Shaping a nanobody against a PEP-utilizing enzyme from Campylobacter jejuni

A tyrosine in a surface loop is the landmark of this site on the PEP-utilizing enzyme of Campylobacter jejuni. Around it lie a second tyrosine, a pair of glycines and a helix bearing several glutamates. All structures and binding effects described here are computational estimates, and only experiments could confirm them.

The target, possibly one domain of the enzyme: CNAVEIFYFYNHSIIPNFITQKSITAFTAKENDKDLEGKIVLIYAADPGYDYLFTKNIAGLITCYGGANSHMAIRASELGMPAVIGVGEENFEKYLKAKKINIECESEQIFCL

The starting nanobody: QVQLQESGGGLVQAGGSLRLSCAASGNIFRVVPMGWYRQAPGKEREFVASISSRGTINYADSVKGRFTISRDNAKNTVYLQMNSLKPEDTAVYYCAVVALLDPSGENARKYWGQGTQVTVSS

A model of the two together, with the target as the first chain:
């Protein structure tokens, strides 16, 4: 059988992990912003080196990479902080452009406002 | 086991140019964003520029129009072309990357270089 094989460009298949069942809306911040308080902070990795963010009274956390067993996922769960772990590069770069984000953990949705 | 090596720093007169490079090596599945930060004596480390694996670029306002970031994905290397240098650009420049250590991305980590000194004399 001489089937034509088609190679697709595809994004890495990523299933985000929503932490807590809370819903929040807040302005976004990048990790390098001076004012993080009350913001949804966007980081590329769910790396323990970001543990300091939990001392800054942030509203929530979105990470590009990471999984349910990552340090940041576990810490967010322990603190009851809304977070979305591992949204992937395509979604993450879209969220970086947003001024405000609504995270709806129960329904597992993110809205850029 | 990821290592970053910066190079290209030095002493230059105001108005001059320098090109920094940083190569990431070690057991890396994929490098995601690469970027540059700097720290002047007595000041906090500050963001300078970043470039994502998809090519999205961001600059700090203080360097826009003077600095250009680029990357060579085949070499896992990021560059910073610094033109029209000013004395206030004097700092240790650090390269930073986020690297995936496996395909899952669960072990993604941020890595910092050792820094390279840039000194701009008036």
């Amino acid at each position: 059988c001489n089937a034509v094989e088609i190679f697709y460009f595809y994004n890495h298949s990523i299933i985000p992990n929503f932490i807590t069942q809370k819903s929040i809306t807040a302005f976004t911040a990048k990790e390098n912003d001076k004012d993080l308080e009350g913001k949804i902070v966007l980081i590329y990795a769910a790396d323990p080196g970001y543990d300091y963010l939990f001392t800054k009274n942030i509203a929530g956390l979105i990470t590009c990479y990471g999984g349910a067993n990552s340090h940041m996922a576990i810490r967010a769960s322990e603190l009851g902080m809304p977070a979305v772990i591992g949204v992937g590069e395509e979604n993450f770069e879209k969220y970086l452009k947003a001024k405000k984000i609504n995270i709806e953990c129960e329904s597992e949705q993110i809205f850029c406002l | 086991q990821v290592q970053l090596q910066e190079s290209g720093g030095g002493l230059v007169q105001a108005g001059g140019s320098l090109r920094l490079s940083c190569a990431a090596s070690g057991n890396i599945f994929r490098v995601v964003p690469m970027g540059w930060y700097r720290q002047a004596p007595g000041k906090e480390r500050e963001f300078v520029a970043s470039i994502s694996s998809r090519g999205t670029i961001n600059y700090a306002d203080s360097v826009k129009g003077r600095f250009t970031i680029s990357r060579d994905n085949a070499k896992n290397t990021v560059y910073l072309q610094m033109n029209s240098l000013k004395p206030e650009d004097t700092a240790v420049y650090y390269c930073a990357v986020v690297a995936l250590l496996d395909p899952s991305g669960e072990n993604a980590r941020k890595y910092w270089g050792q820094g390279t000194q840039v000194t701009v004399s008036s």

Numbering runs sequentially along each chain, without an antibody scheme, and every edit is in the binder. At the start, the binder's CDR1 and CDR3 loops meet the landmark, target Y65, and its companion Y44. CDR2 faces target E89 and E93, while framework residues Y37 and F47 rest against target N32. Each variant is made from the running best, initially this design, and compared with it.

Problem: Does K110E, in CDR3, make this binder stickier to the target?

Solution: No, it is predicted to be far less sticky. K110 forms a salt bridge with target E31, and the variant cannot be placed reliably on the target. Reversing the charge probably turns attraction into repulsion.

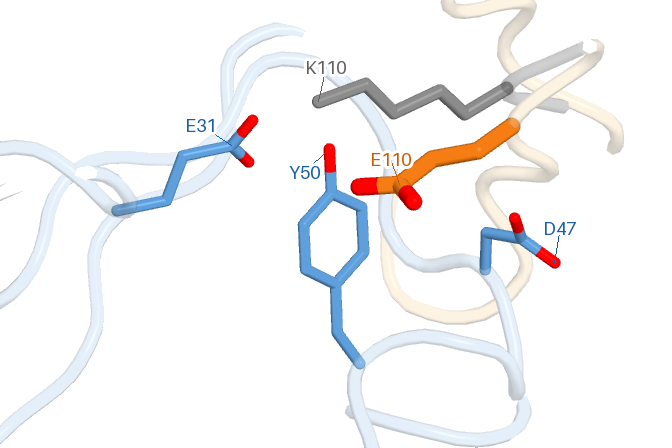
K110E is overlaid on the earlier pose near target E31, D47 and Y50, with the old side chain gray, the new one orange and target residues blue. Here and below, any dashes link polar atoms that lie close in one sampled model; the text goes by what most predictions agree on, which may be fewer bonds.

Problem: Rate N58Y, in CDR2, as positive, negative or null for affinity.

Solution: Most likely negative, and strongly so in the prediction. N58 only grazes target K30, yet the variant has no dependable binding arrangement. There may be too little room for a ring.

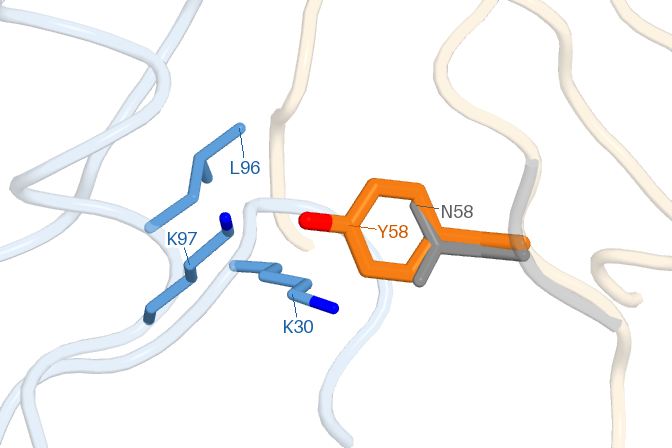
N58Y is overlaid on the earlier pose near target K30, L96 and K97.

Problem: Would you expect T56N, in CDR2, to loosen this binder's hold?

Solution: No, the computed hold is about unchanged. T56 hydrogen-bonds to target E93, whereas asparagine just brushes E93 and K97. Binder R30 also loses its hydrogen bond to target Y65. Neither bond seems essential, but with no gain the edit is dropped.

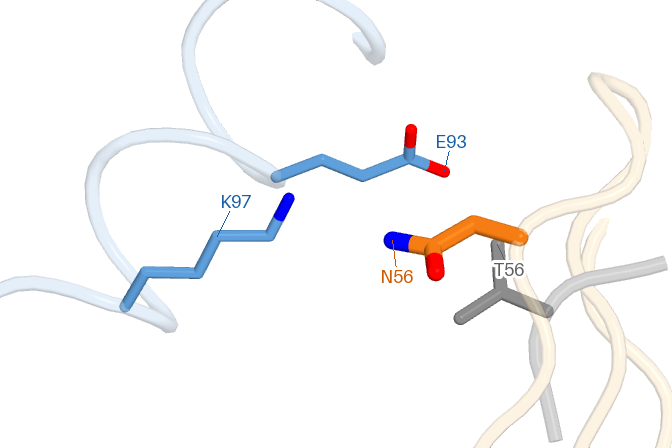
T56N is shown with target E93 and K97.

Problem: Which better describes V32S, in CDR1: a stronger binder than the running best, or a weaker one?

Solution: A stronger binder, by prediction. Valine lies against target Y44, Y65 and E89, which the smaller serine scarcely reaches. Binder R54 gains contact with target E89 and E90, V98 shifts from target Y44 to A45, and R30 loses its bond to Y65. The loops may settle differently, though these contacts do not clearly explain the gain. V32S becomes the running best.

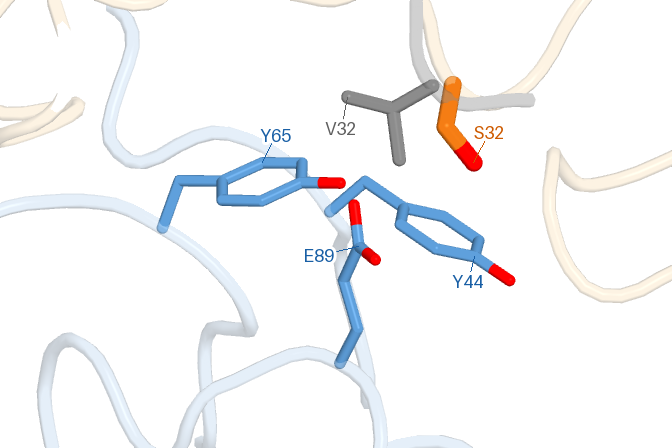
V32S is shown with target Y44, Y65 and E89.

Problem: True or false: with G105S and E106L, both in CDR3, the binder no longer binds as well as the running best.

Solution: False; it is modelled to bind about as well. Serine gives up the backbone hydrogen bond between G105 and target G66. Leucine lies along target G66 and G67, losing E106's bond to the backbone of target N69. New contacts from binder N58 to target K30 and binder V98 to target Y44 may compensate. Neither edit is kept.

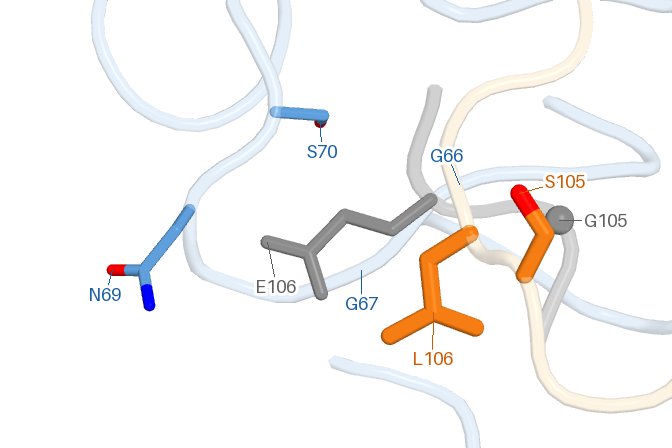
E106L and G105S are shown with target G66, G67, N69 and S70.

Problem: Do P33K, T56A and G105N, one in each CDR, make this binder stickier?

Solution: No, it is predicted to be much less sticky, and its placement becomes uncertain. The edits put a charge where P33 meets target Y44, remove the hydroxyl that bonds to target E93, and add a side chain near target G66. Their effects cannot be separated.

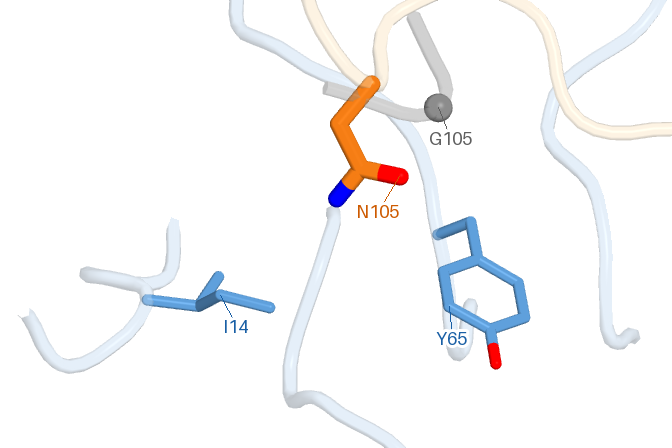
G105N is shown with target I14 and Y65.

Problem: Rate S52L, in CDR2, as positive, negative or null for affinity.

Solution: Most likely negative, by the computed estimate. The serine hydroxyl bonds to target E93. Leucine presses against Y44 and E93 but cannot replace that bond, and binder T56 loses its own bond to E93, while V98 leaves target A45. The glutamate seems to need a polar partner here.

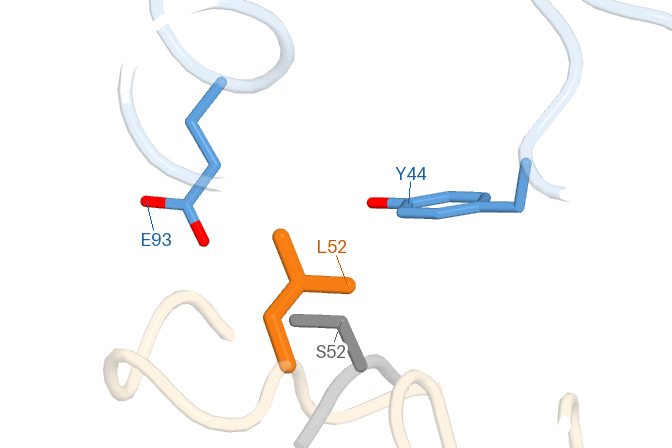
S52L is shown with target Y44 and E93.

Problem: Would you expect S52K, at the same position, to loosen the hold?

Solution: Yes, the predicted hold loosens greatly. A lysine could in principle pair with target E93, as the serine hydroxyl does, but no credible complex emerges. Together with leucine, this suggests that the position needs a short side chain as well as a polar one.

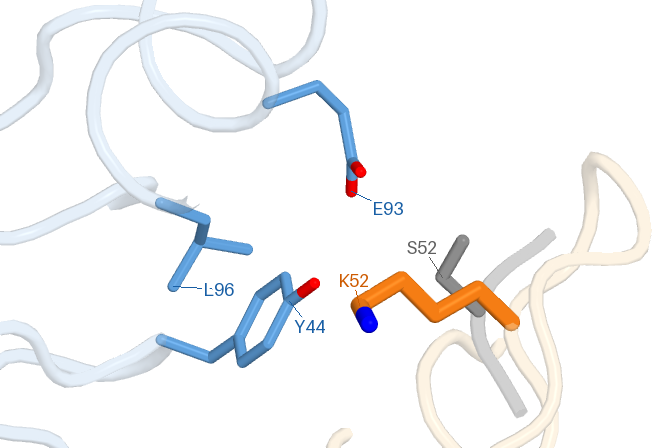
S52K is shown with target Y44, E93 and L96.

Problem: Which better describes N58W in CDR2 with A108N in CDR3: a stronger binder or a weaker one?

Solution: A far weaker one, as modelled, with no trustworthy placement. In the running best, N58 has no lasting target contact and A108 sits against target Y65. Tryptophan may crowd position 58 as tyrosine seemed to, but the larger, polar residue at 108 could also contribute.

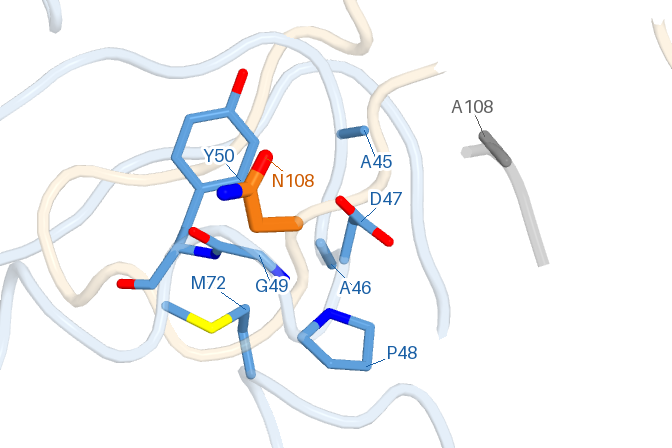
A108N is overlaid on the earlier pose near target A45, D47 and Y50.

Problem: True or false: with S32Y in CDR1 and L100F in CDR3, the binder no longer binds as well.

Solution: True, it is predicted to bind far less well, and its position is unresolved. S32 skims target Y44, Y65 and E89, and L100 leans on Y65. Two new rings may overfill the space around that tyrosine, although neither is tested alone.

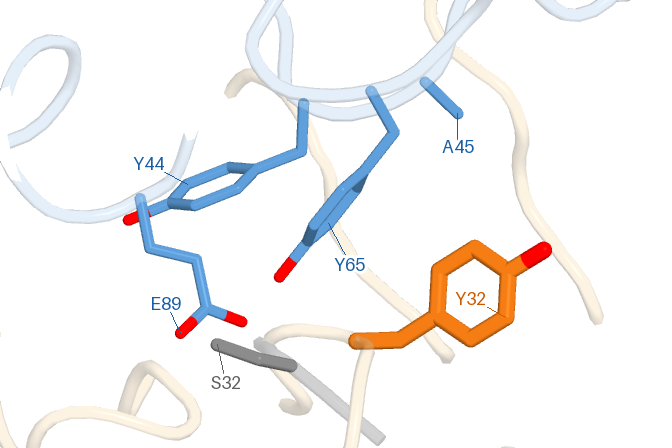
S32Y is overlaid on the earlier pose near target Y44, A45, Y65 and E89.

Problem: Do S52F in CDR2 and G105F in CDR3 make this binder stickier?

Solution: No, the calculation makes it much less sticky and finds no convincing fit. Phenylalanine removes the hydroxyl that bonds to target E93 and replaces the glycine that bonds to target G66. The result matches the earlier trouble with larger residues at 52, without isolating either edit.

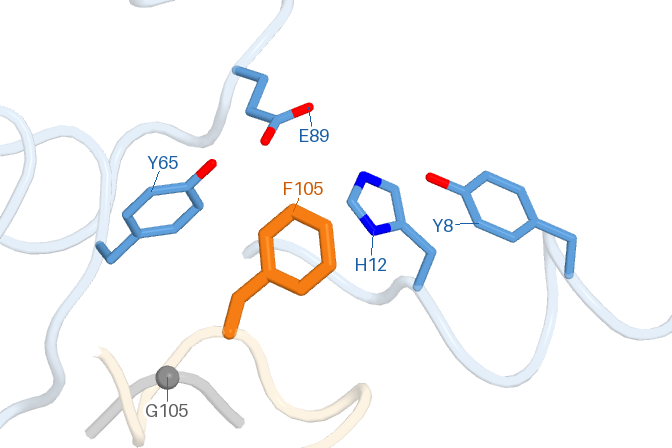
G105F is shown with target Y8, H12, Y65 and E89.

Problem: Rate L100Y, in CDR3, as positive, negative or null for affinity.

Solution: Most likely negative, with a large predicted loss. Leucine offers target Y65 a compact, nonpolar surface, and with tyrosine the binder cannot be placed with confidence. Aromatic rings can stack, but this spot probably lacks the room or angle, which would also fit the variant containing L100F.

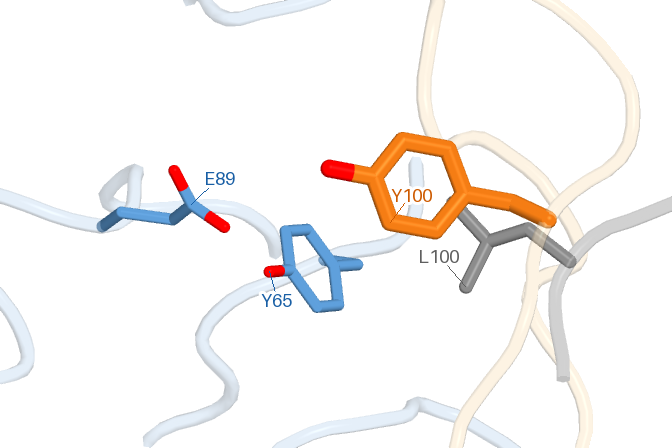
L100Y is shown with target Y65 and E89.

Problem: Would you expect R54H and T56N in CDR2, with G105H in CDR3, to loosen the hold?

Solution: Yes, the modelled hold loosens sharply, leaving no reliable complex. R54 lies across target E89, E90 and E93, T56 bonds to E93, and G105 bonds to G66. T56N alone was tolerated in the starting design, so suspicion falls on the histidines or the combination.

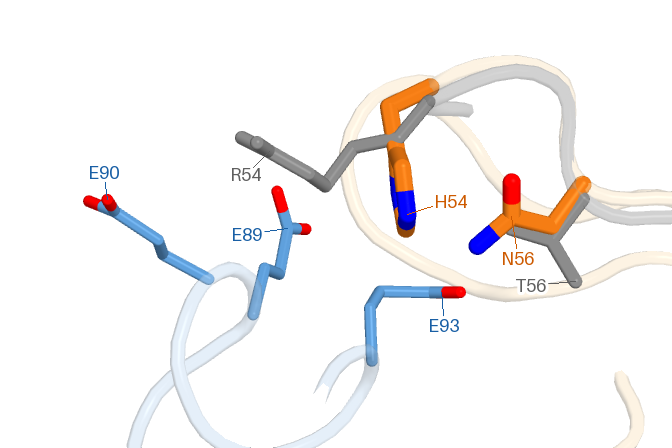
R54H and T56N are overlaid on the earlier pose near target E89, E90 and E93.

Problem: Which better describes E106T, in CDR3: a stronger binder or a weaker one?

Solution: Neither; it is predicted to bind about equally. Glutamate contacts target G67 and N69 and bonds to the N69 backbone, while threonine makes a backbone hydrogen bond with target S70 instead. As the leucine variant also suggested, this position seems permissive. The edit is not kept.

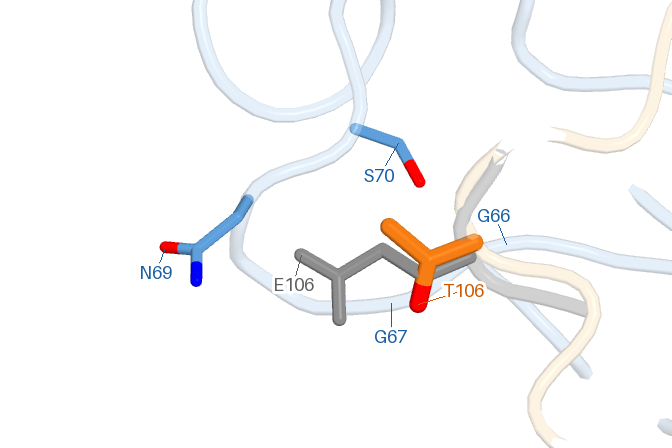
E106T is shown with target G66, G67, N69 and S70.

Problem: True or false: with S32L in CDR1 and S53N and R54F in CDR2, the binder no longer binds as well.

Solution: True, its computed binding is far poorer. Leucine makes fuller contact with target Y65 and E89 than serine did, asparagine only brushes Y44 and E89, and phenylalanine covers E89 and E93 without reaching E90. Binder V98 loses target A45 and Y65, and E106 loses its bond to target N69. Added bulk may displace CDR3, but no single edit can be blamed.

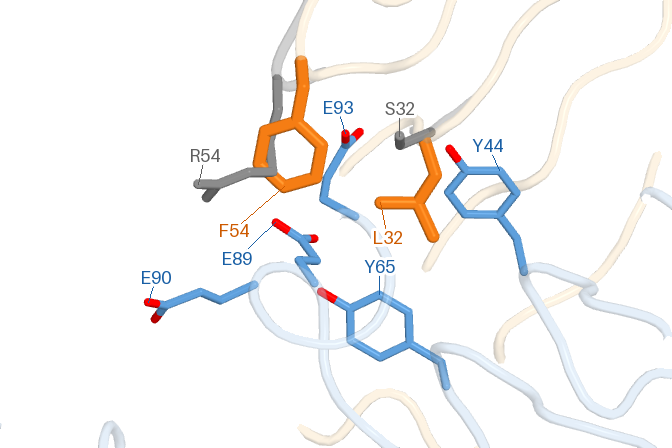
R54F and S32L are shown with target Y44, Y65, E89, E90 and E93.

Problem: Do L100Y, R109T and K110V, all in CDR3, make this binder stickier?

Solution: No, it is expected to be far less sticky, and no stable placement is found. The edits remove the salt bridge from K110 to target E31 and the positive charge of R109 near target D47. However, L100Y beside target Y65 caused a large drop by itself, so the cost of the other two is unknown.

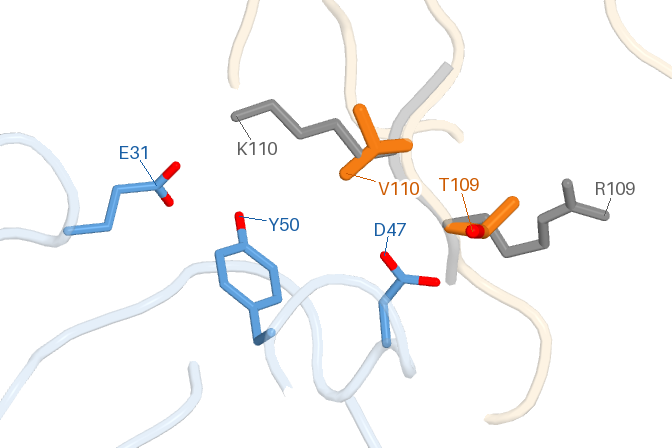
K110V and R109T are overlaid on the earlier pose near target E31, D47 and Y50.

Problem: Rate S32V and P33L in CDR1, with A99V in CDR3, as positive, negative or null for affinity.

Solution: Most likely positive, according to the prediction. The restored V32 rests against target Y44 and Y65, L33 takes over proline's contact with Y44, and position 99 still has no lasting target contact. Binder S52 and V98 now also meet Y44, and E106 reaches target G66, although V98 leaves A45 and Y65 and E106 loses its bond to N69.

Closer packing around Y44 plausibly helps. Since serine beat valine earlier, the preference at 32 may depend on its neighbors. All three edits enter the running best.

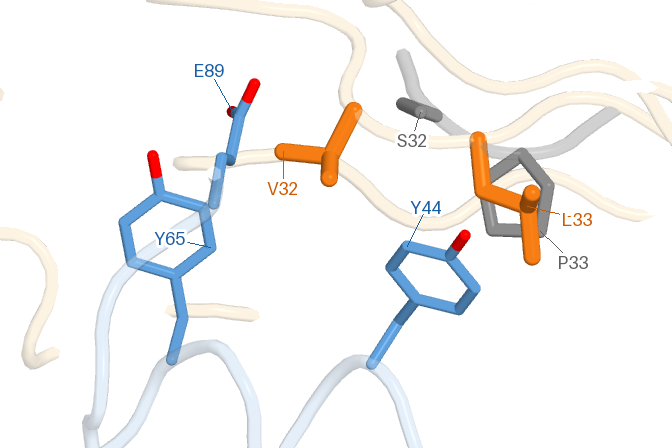
S32V and P33L are shown with target Y44, Y65 and E89.

Problem: Would you expect F29Y in CDR1 and R54L in CDR2 to loosen the hold?

Solution: No, the predicted hold tightens. Neither residue at 29 makes steady contact with the target. Leucine at 54 keeps arginine's contacts with target E89 and E93 and gives up E90, perhaps resting on the glutamates' nonpolar stems. Positive charge is apparently dispensable here, but the contacts do not explain the gain or assign it to one edit. Both are carried forward.

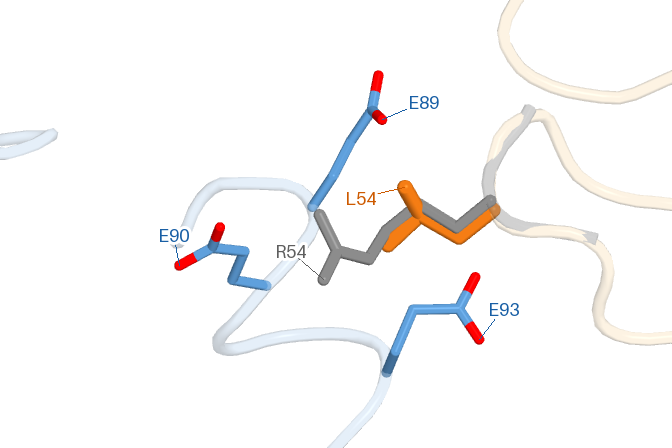
R54L is shown with target E89, E90 and E93.

Problem: Which better describes G105Y, in CDR3: a stronger binder or a weaker one?

Solution: A weaker one, by the computed estimate. Tyrosine preserves the backbone bond to target G66 and adds contacts with target H12, I14 and Y65, so lost contacts do not account for the decline. A bulky residue may strain a loop that glycine leaves flexible. The edit is dropped.

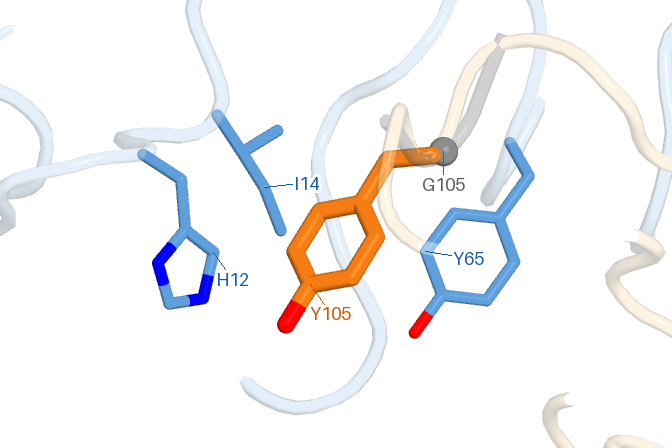
G105Y is shown with target H12, I14 and Y65.

The best design overall carries F29Y, P33L, R54L and A99V, with position 32 back at its original valine. It is predicted to bind far better than the start, and its interface is modelled with confidence.

The final nanobody: QVQLQESGGGLVQAGGSLRLSCAASGNIYRVVLMGWYRQAPGKEREFVASISSLGTINYADSVKGRFTISRDNAKNTVYLQMNSLKPEDTAVYYCAVVVLLDPSGENARKYWGQGTQVTVSS

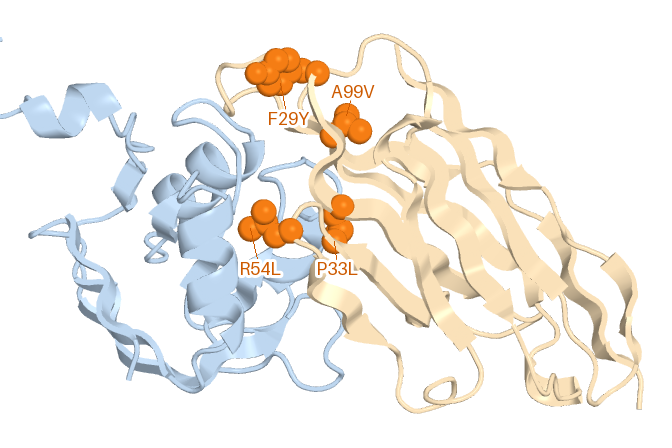
The whole final complex is shown with the target pale blue, the binder pale orange and side chains that differ from the start as orange spheres.

Around target Y44 and Y65, the predictions favor compact, nonpolar side chains: binder V32, L33, V98 and L100, with serine also workable at 32. Along the acidic helix they favor short hydroxyl residues, with binder S52 and T56 bonding to target E93 and S53 to E89. Of these, S52 looks hard to replace, whereas 56 accepts asparagine. Binder L54 covers the same glutamates, and R30 forms a salt bridge with E89.

The predictions also favor positive charge at binder 110, facing target E31. In the final model K110 additionally meets target D47 and Y50, and R109 pairs with D47. Binder N58 bonds to target K30, A108 touches target A45, and Y37 and F47 still flank target N32. Position 105 does best kept small beside target G66, while 106 tolerates varied chemistry.

The edits to avoid, on these predictions, are a negative charge at 110, long or bulky residues at 52, and large rings at 58, 100 or 105. Extra contacts alone do not make a better design against this target.